# Nanobody changes against Triticum peroxisome biogenesis protein 22

The target was peroxisome biogenesis protein 22 from Triticum.

Target sequence: MWEELFQVTCRLLGVILEETTPEELQNHVTVKPSVLEVLLEIAKICDVYLMEHVLDDESEEKVLSALSEAGLFTSGGLVREKVLFCSTEIGRTSFVRQLEPDWHIDSSPEIVHQLSVRLKRAVAW

Starting nanobody, numbered sequentially along the chain: QVQLQESGGGLVQAGGSLRLSCAKSGRGPTFSSMGWFRQAPGKEREFVAAIRWDDDSTNYADSVKGRFTILRDKGMNTAYLQMNSLEPEDTAVYYCAATYRLRLTESYVHFWGQGTQVTVSS

This is the structural model for those sequences.
């Protein structure tokens, strides 16, 4: 149903979340409210996937709880199965390559560079 | 439109072996975890085994440790469950399951297969 939409993939750390390392997610998760608001507007017209490397199950639950409390799943566009988790950074970039999105947003300039040779557009935040 | 298709179920004598396969079809990234649950008649569905795609770590229910092995094929988006030393208590419908979460728990399953019957006779 959504296969014809413009597809966007977005990293959590350093983009949607204040935290910049997976280790920080073991302790706390802080959503940037203004960034999430923009993401929700994009999700109304684009097919959006979120993704992140986490160190343990507890971090994963903290992230999902924080996103839920911030309103990510309440209406329009984004469902929990479009938030993708992996245990390595390579796993995160593999999600992007397999999805072949129209745009990818990431906080790592190196990852943006690596992906830009294969994607329509990768943008560093 | 992602679908999971199990195969390999059937009837086997106690002490025998079976190998289940679960193949992904449709578009989407490789799952973070794939595995199996099973449901015996009159019982709740229970976790059996899971494998994580990016580092191949595995997890097994205590009742199957040492007897079952979960494997995957990198080129096929397929998971396998090798079931050895089968006991009548292993008789169940086996369901393939997949998720984009790190752990394969029933509440986190994003996609289920249709199920395949495994029957172990004494």
């Amino acid at each position: 149903m959504w296969e014809e939409l413009f597809q966007v993939t977005c990293r959590l750390l350093g983009v949607i979340l204040e935290e910049t390392t997976p280790e920080e997610l073991q302790n706390h998760v802080t959503v940037k409210p203004s960034v999430l608001e923009v993401l929700l507007e994009i999700a109304k017209i684009c097919d959006v996937y979120l993704m992140e490397h986490v160190l343990d199950d507890e971090s994963e639950e903290k992230v999902l709880s924080a996103l839920s409390e911030a309103g990510l799943f309440t209406s329009g566009g984004l469902v929990r199965e479009k938030v993708l988790f992996c245990s390595t950074e390579i796993g995160r970039t593999s999600f992007v390559r397999q999805l072949e999105p129209d745009w990818h947003i990431d906080s790592s300039p190196e990852i943006v560079h690596q992906l830009s040779v294969r994607l329509k557009r990768a943008v560093a935040w | 439109q992602v679908q999971l298709q199990e195969s390999g179920g059937g009837l086997v004598q106690a002490g025998g072996s079976l190998r289940l396969s679960c193949a992904k079809s449709g578009r989407g990234p490789t799952f973070s975890s794939m595995g199996w649950f099973r449901q015996a008649p009159g019982k709740e569905r229970e976790f059996v085994a899971a494998i994580r795609w990016d580092d191949d770590s595995t997890n097994y229910a205590d009742s199957v440790k040492g007897r079952f092995t979960i494997l995957r094929d990198k080129g096929m988006n397929t998971a396998y469950l090798q079931m050895n030393s089968l006991e009548p208590e292993d008789t169940a419908v086996y369901y393939c399951a997949a998720t984009y979460r790190l752990r394969l728990t029933e509440s986190y399953v994003h996609f289920w297969g249709q199920g395949t019957q495994v029957t172990v006779s004494s």

All structures and binding effects here were computed rather than measured, and they could be mistaken.

## P29W, S32M and D54H

For P29W, S32M and D54H, the model expected binding to fall. In the starting binder, P29 in CDR1 rested on target L99, S32 hydrogen-bonded to the backbone of target F85, and D54 in CDR2 hydrogen-bonded to target S87 and T88. Each replacement was bulkier, but the mutant could not be placed reliably, leaving the cause unresolved. The starting design remained the incumbent.

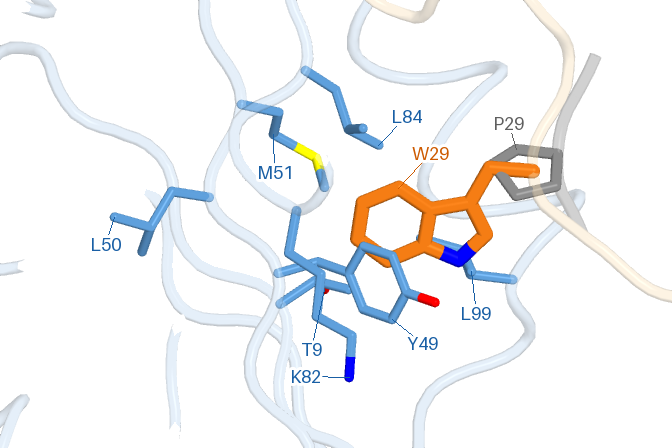
P29W laid onto the earlier pose near target Y49, L84 and L99, with the old side chain gray, the new one orange and target residues blue. In every panel, a dashed line is a polar contact in that particular model; the text follows the consensus of the predictions, so the two can differ.

## S33T

After S33T, the binder was predicted to bind tighter, and this mutant became the incumbent. Neither serine nor threonine at this CDR1 position touched the target consistently, so the contacts did not explain the gain. The added methyl group may have steadied the loop.

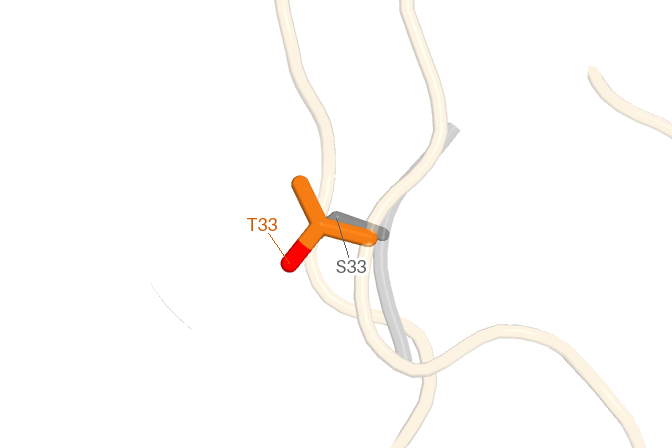
S33T, with no target residue close enough to draw.

## Y100L

Y100L gave a much worse predicted binder and was dropped. Y100 in CDR3 had lain against target L84 and made a main-chain hydrogen bond with target F85. With leucine, no dependable pose emerged. Since leucine is also hydrophobic, I inferred that shape mattered at this strand, perhaps the flat face of a ring.

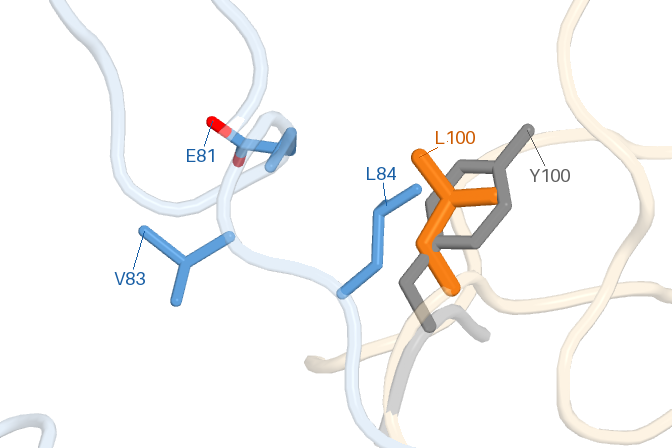
Y100L beside target E81, V83 and L84.

## P29F and D54E

Once P29F and D54E were made, the predicted interaction was badly undermined, and the incumbent stayed. Its P29 sat against target Y49, L84 and L99, while its D54 hydrogen-bonded to the target's S87–T88 loop and touched G91. Glutamate keeps the charge but may overreach those partners, and phenylalanine gives up proline's backbone constraint. With no credible pose, I could not separate the two.

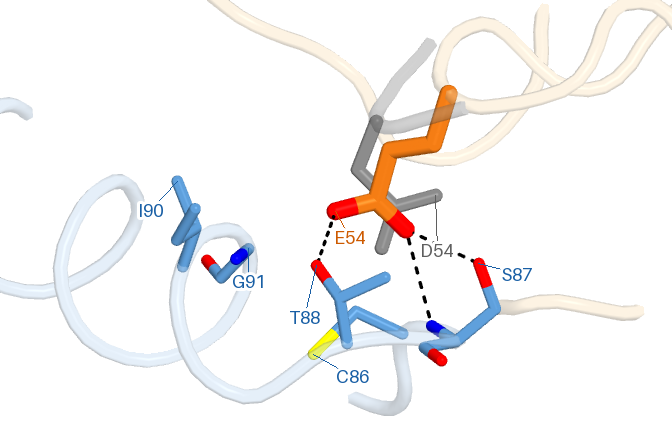
D54E beside target S87, T88 and G91.

## P29V and S32G

P29V with S32G amounted to a large downgrade in predicted binding and was discarded. Valine is close to proline in size but leaves the backbone freer, and glycine removed the hydroxyl that had bonded to target F85. CDR1 may have become too flexible, though the mutant's placement was too uncertain to tell.

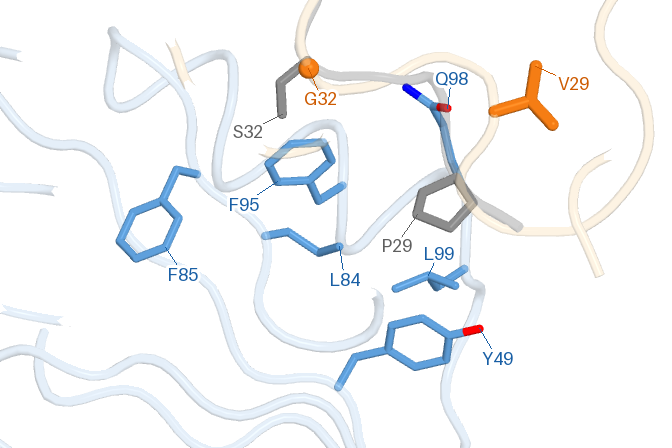
P29V and S32G laid onto the earlier pose, near target L84, F85 and L99.

## Y108E

For Y108E, the model expected binding to rise, and the change was kept. The CDR3 tyrosine had hydrogen-bonded to target E61, whereas glutamate formed a salt bridge with target R80. Trading a neutral hydrogen bond for a charge pair plausibly accounted for the gain.

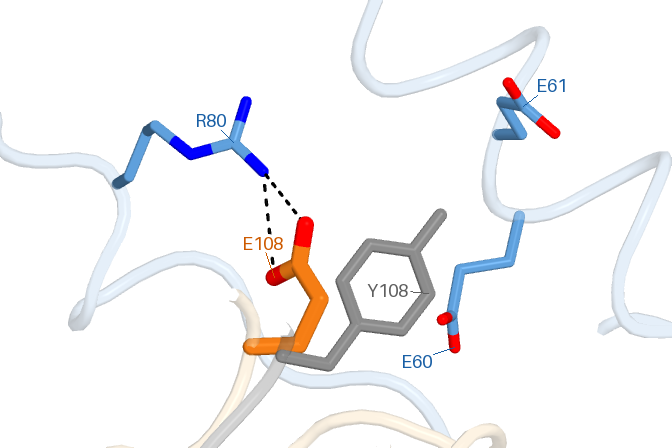
Y108E with target E60, E61 and R80.

## R103K, T105R and S107D

After R103K, T105R and S107D, all in CDR3, the binder was expected to bind tighter, and all three were carried forward. K103 still leaned on target D57 but lost the arginine's salt bridge. R105 paired with target E61, where threonine had made no lasting contact, and position 107 stayed off the target. Binder L102 also gained target D56, while binder R101 left target F85. The new charge pair suited this acidic helix, but no change was tested alone.

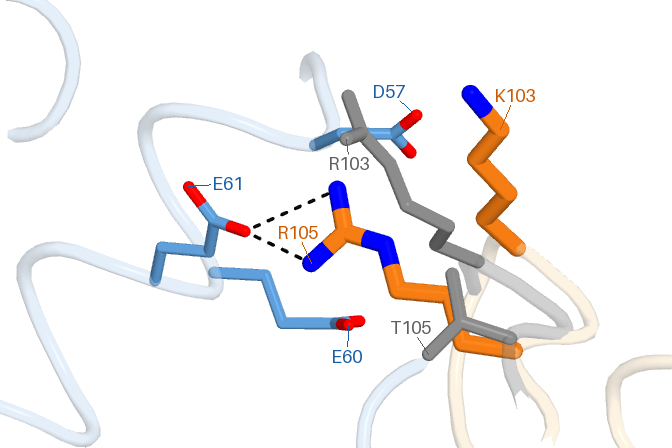
R103K and T105R with target D57, E60 and E61.

## Y100E

Y100E produced a far poorer predicted binder and was rejected. The tyrosine had covered target L84 and F95 and bonded to the F85 backbone; glutamate touched only target E81. The pose shifted, and binder P29 lost target F95 and Q98. Binder R101 gained salt bridges to target E60 and E61, but these apparently could not make up for leaving the hydrophobic patch.

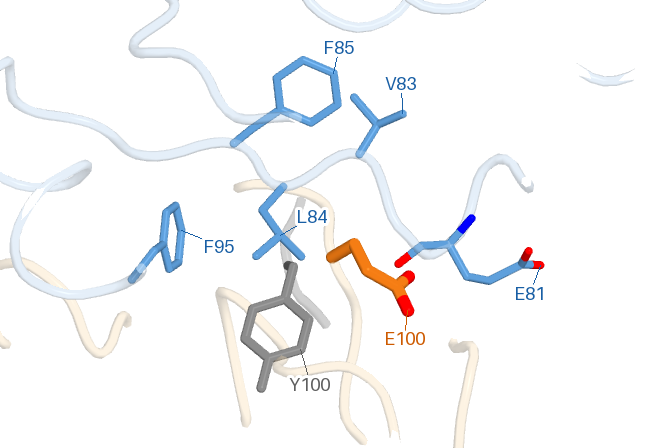
Y100E among target E81, L84, F85 and F95.

## P29K

With P29K in place, the modelled interaction was weakened, so proline stayed. It had nestled against target F95, Q98 and L99, whereas lysine only grazed Q98. Binder T30 moved onto those residues but lost its backbone hydrogen bond to Q98, and binder Y100 lost target F95. This isolated change suggested that a compact, rigid, nonpolar residue suited the helix better than a long charged one.

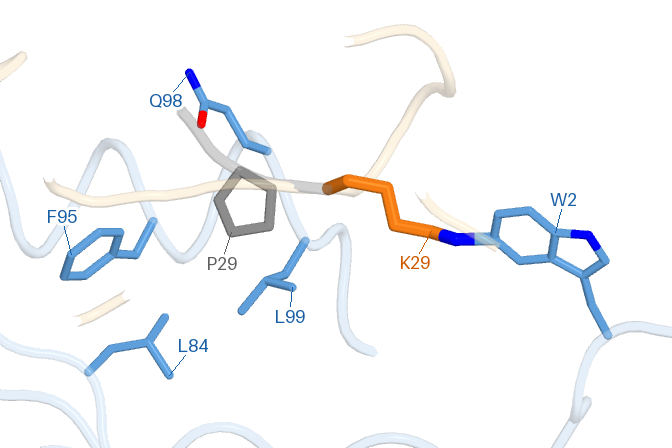
P29K near target F95, Q98 and L99.

## S32K, D54N and L102Y

Taken together, S32K, D54N and L102Y were a steep downgrade in predicted binding, and none was kept. They altered the binder's hydrogen-bonding partners for target F85, S87 and T88, along with the CDR3 leucine seated against target V54, D56, F85 and C86. Crowding or the lost aspartate charge could have been responsible, but no trustworthy pose was available to decide.

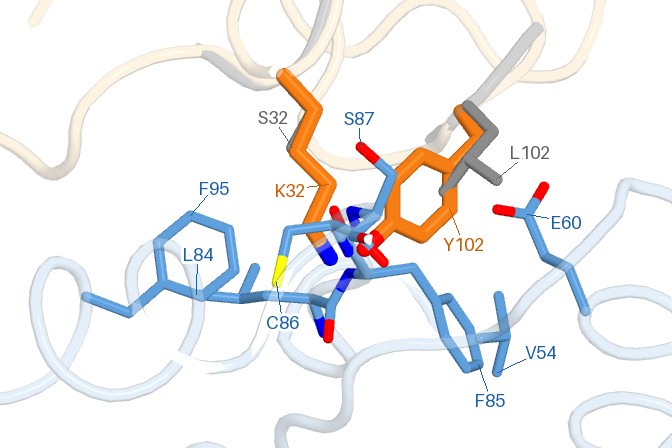
L102Y and S32K laid onto the earlier pose, near target V54, E60, F85 and C86.

## R27V

For R27V, the model expected binding to hold, and the incumbent was retained. The CDR1 arginine had only brushed target E100, and valine made no persistent contact. This peripheral charge seemed to contribute little.

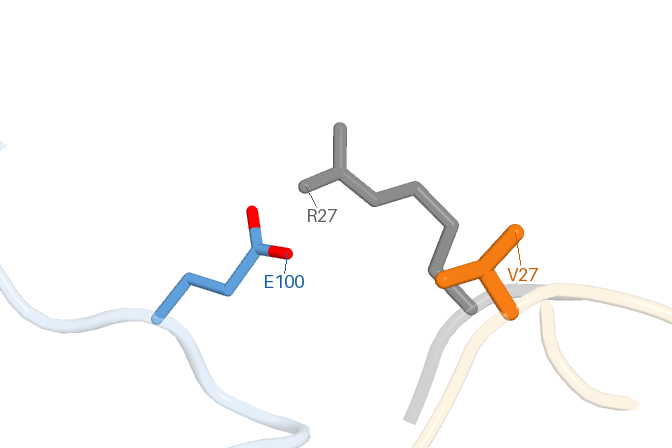
R27V near target E100.

## F31P

After F31P, the binder was predicted to bind more tightly, making this mutant the incumbent. Neither residue at this CDR1 position had a stable target contact. Elsewhere, however, binder W53 met target S94, binder D54 met target G91, and binder R101 regained target F85. Proline may have restricted CDR1 to a shape that let the adjacent loops settle.

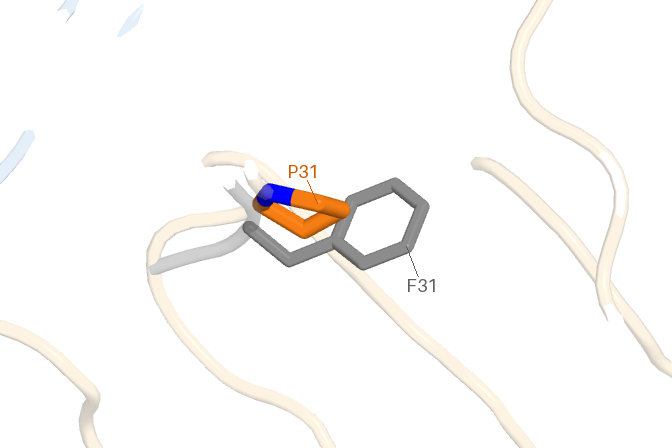
F31P, with no target residue within drawing range.

## Y100E in the P31 background

Y100E, now alongside P31, gave a much worse predicted binder and was set aside. In the incumbent, the tyrosine still covered target L84 and F95; with glutamate, the complex had no convincing arrangement. As before, a carboxylate seemed a poor match for that nonpolar surface.

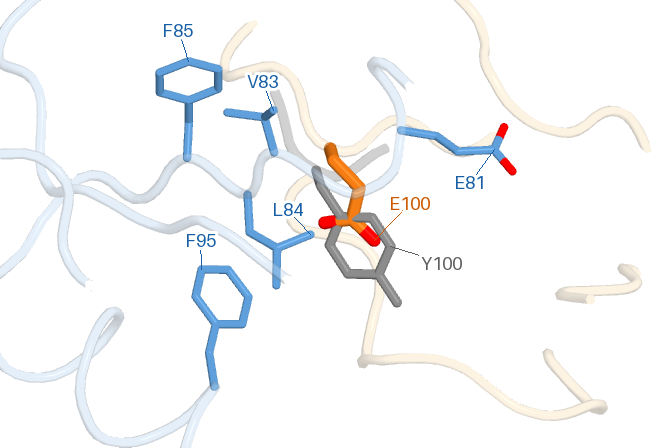
Y100E with target L84, F85 and F95.

## Y100F

Once Y100F was made, the predicted interaction was preserved at about the incumbent's level, and tyrosine was retained. Phenylalanine kept the packing against target L84 and F95 and the main-chain bond to F85, although binder W53 lost target S94. Set beside the leucine and glutamate mutants, this suggested that the ring mattered and the hydroxyl was dispensable.

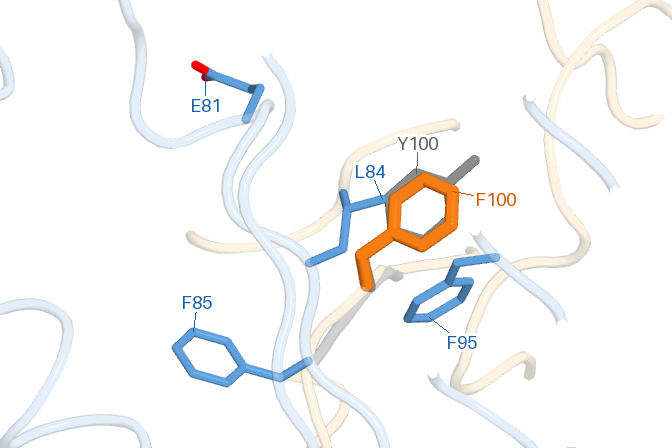
Y100F with target L84, F85 and F95.

## L102I and E108R

L102I with E108R was an upgrade to predicted binding, and both were adopted. Isoleucine traded target F85 for D57 while keeping V54, D56, C86 and the backbone hydrogen bond to E60. R108 gave up glutamate's pairing with target R80 and formed salt bridges with target D57 and E61. Binder R101 gained bridges to target E60 and E61, and binder R52 packed against target S87, which binder D55 released.

Position 108 could evidently pair with either charge by switching partners. A better match to the acidic helix was a plausible explanation, but the isoleucine's share was unknown.

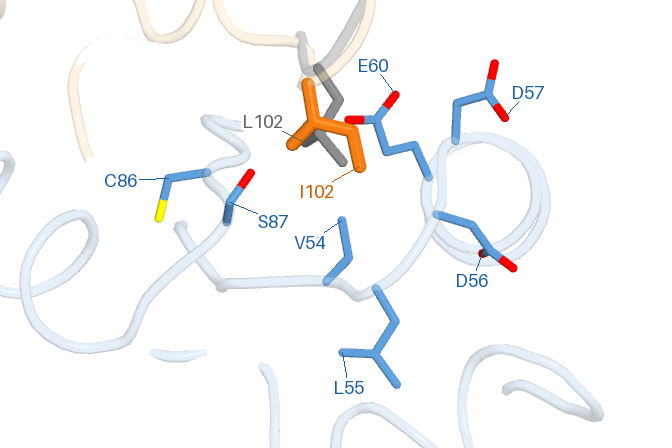
L102I among target V54, D56, D57, E60 and C86.

## D54F and R105L

For D54F and R105L, the model expected binding to drop, and the incumbent stood. Phenylalanine lay against target T88, G91 and S94 but could not reproduce aspartate's hydrogen bonds to S87 and T88. Binder R52 also lost S87, though binder D55 regained it. R105 had by then only skimmed target D57, and leucine stayed clear. I suspected the lost hydrogen bonds, although removing a positive charge near the acidic helix may also have contributed.

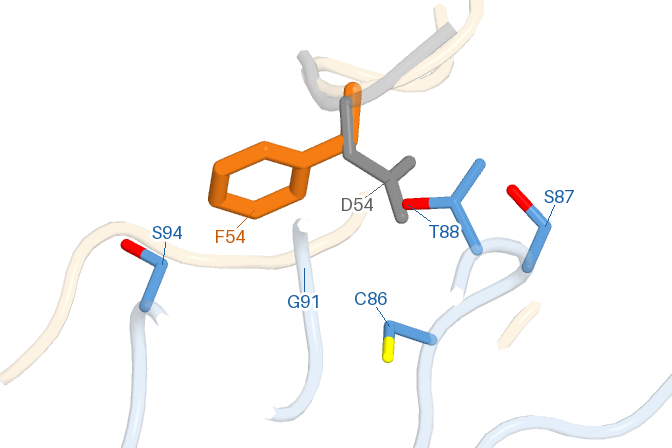
D54F beside target S87, T88, G91 and S94.

## Y100M and I102Y

After Y100M and I102Y, the binder was expected to bind far more loosely, and neither was kept. Methionine preserved the contacts with target L84, F85 and F95. Y102 lost target C86 but added S87 and a hydrogen bond to the target's L55 backbone. Elsewhere, binder P29 lost target F95 and binder R101 lost its bridge to target E61. These contacts did not readily explain so large a fall; the missing ring at 100 or the extra bulk at 102 could have been responsible.

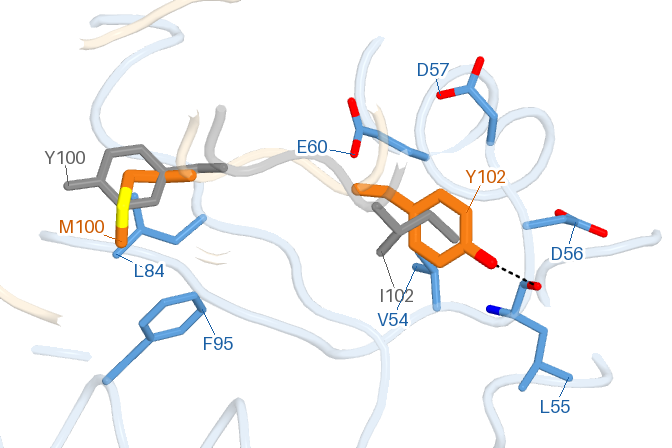
I102Y and Y100M with target V54, L55, D57, L84 and F95.

## What this target wanted from a binder

The best design was the incumbent established by L102I and E108R. It carried F31P, S33T, L102I, R103K, T105R, S107D and Y108R relative to the start, and was predicted to bind far better, with a confidently modelled interface.

Final sequence: QVQLQESGGGLVQAGGSLRLSCAKSGRGPTPSTMGWFRQAPGKEREFVAAIRWDDDSTNYADSVKGRFTILRDKGMNTAYLQMNSLEPEDTAVYYCAATYRIKLREDRVHFWGQGTQVTVSS

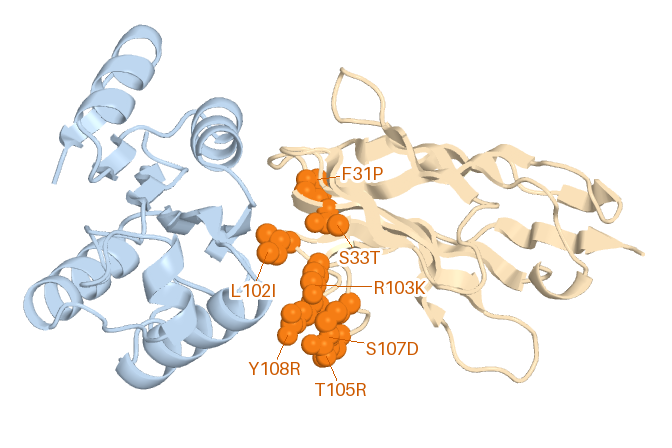
The final complex, with the target pale blue, the binder pale orange and side chains that differ from the start as orange spheres.

The predictions favored an aromatic ring, tyrosine or phenylalanine, at binder position 100, covering target L84 and F95 while its backbone paired with F85. Next to it, they favored a branched aliphatic residue at 102 against target V54 and C86. Basic residues at binder positions 101, 103 and 108 suited the target's acidic D57, E60 and E61.

In CDR1, the favored designs kept P29 against target F95, Q98 and L99, T30 bonded to Q98, and the small polar S32 bonded to F85. Proline at 31 and threonine at 33 helped without touching the target. In CDR2, they kept the short D54 carboxylate at target S87 and T88.

The predictions argued against leucine or glutamate at binder position 100 and lysine at 29. Every mutant that replaced S32 or D54, or put tyrosine at 102, also had weaker predicted binding, but those changes always came with others, so that warning was less certain.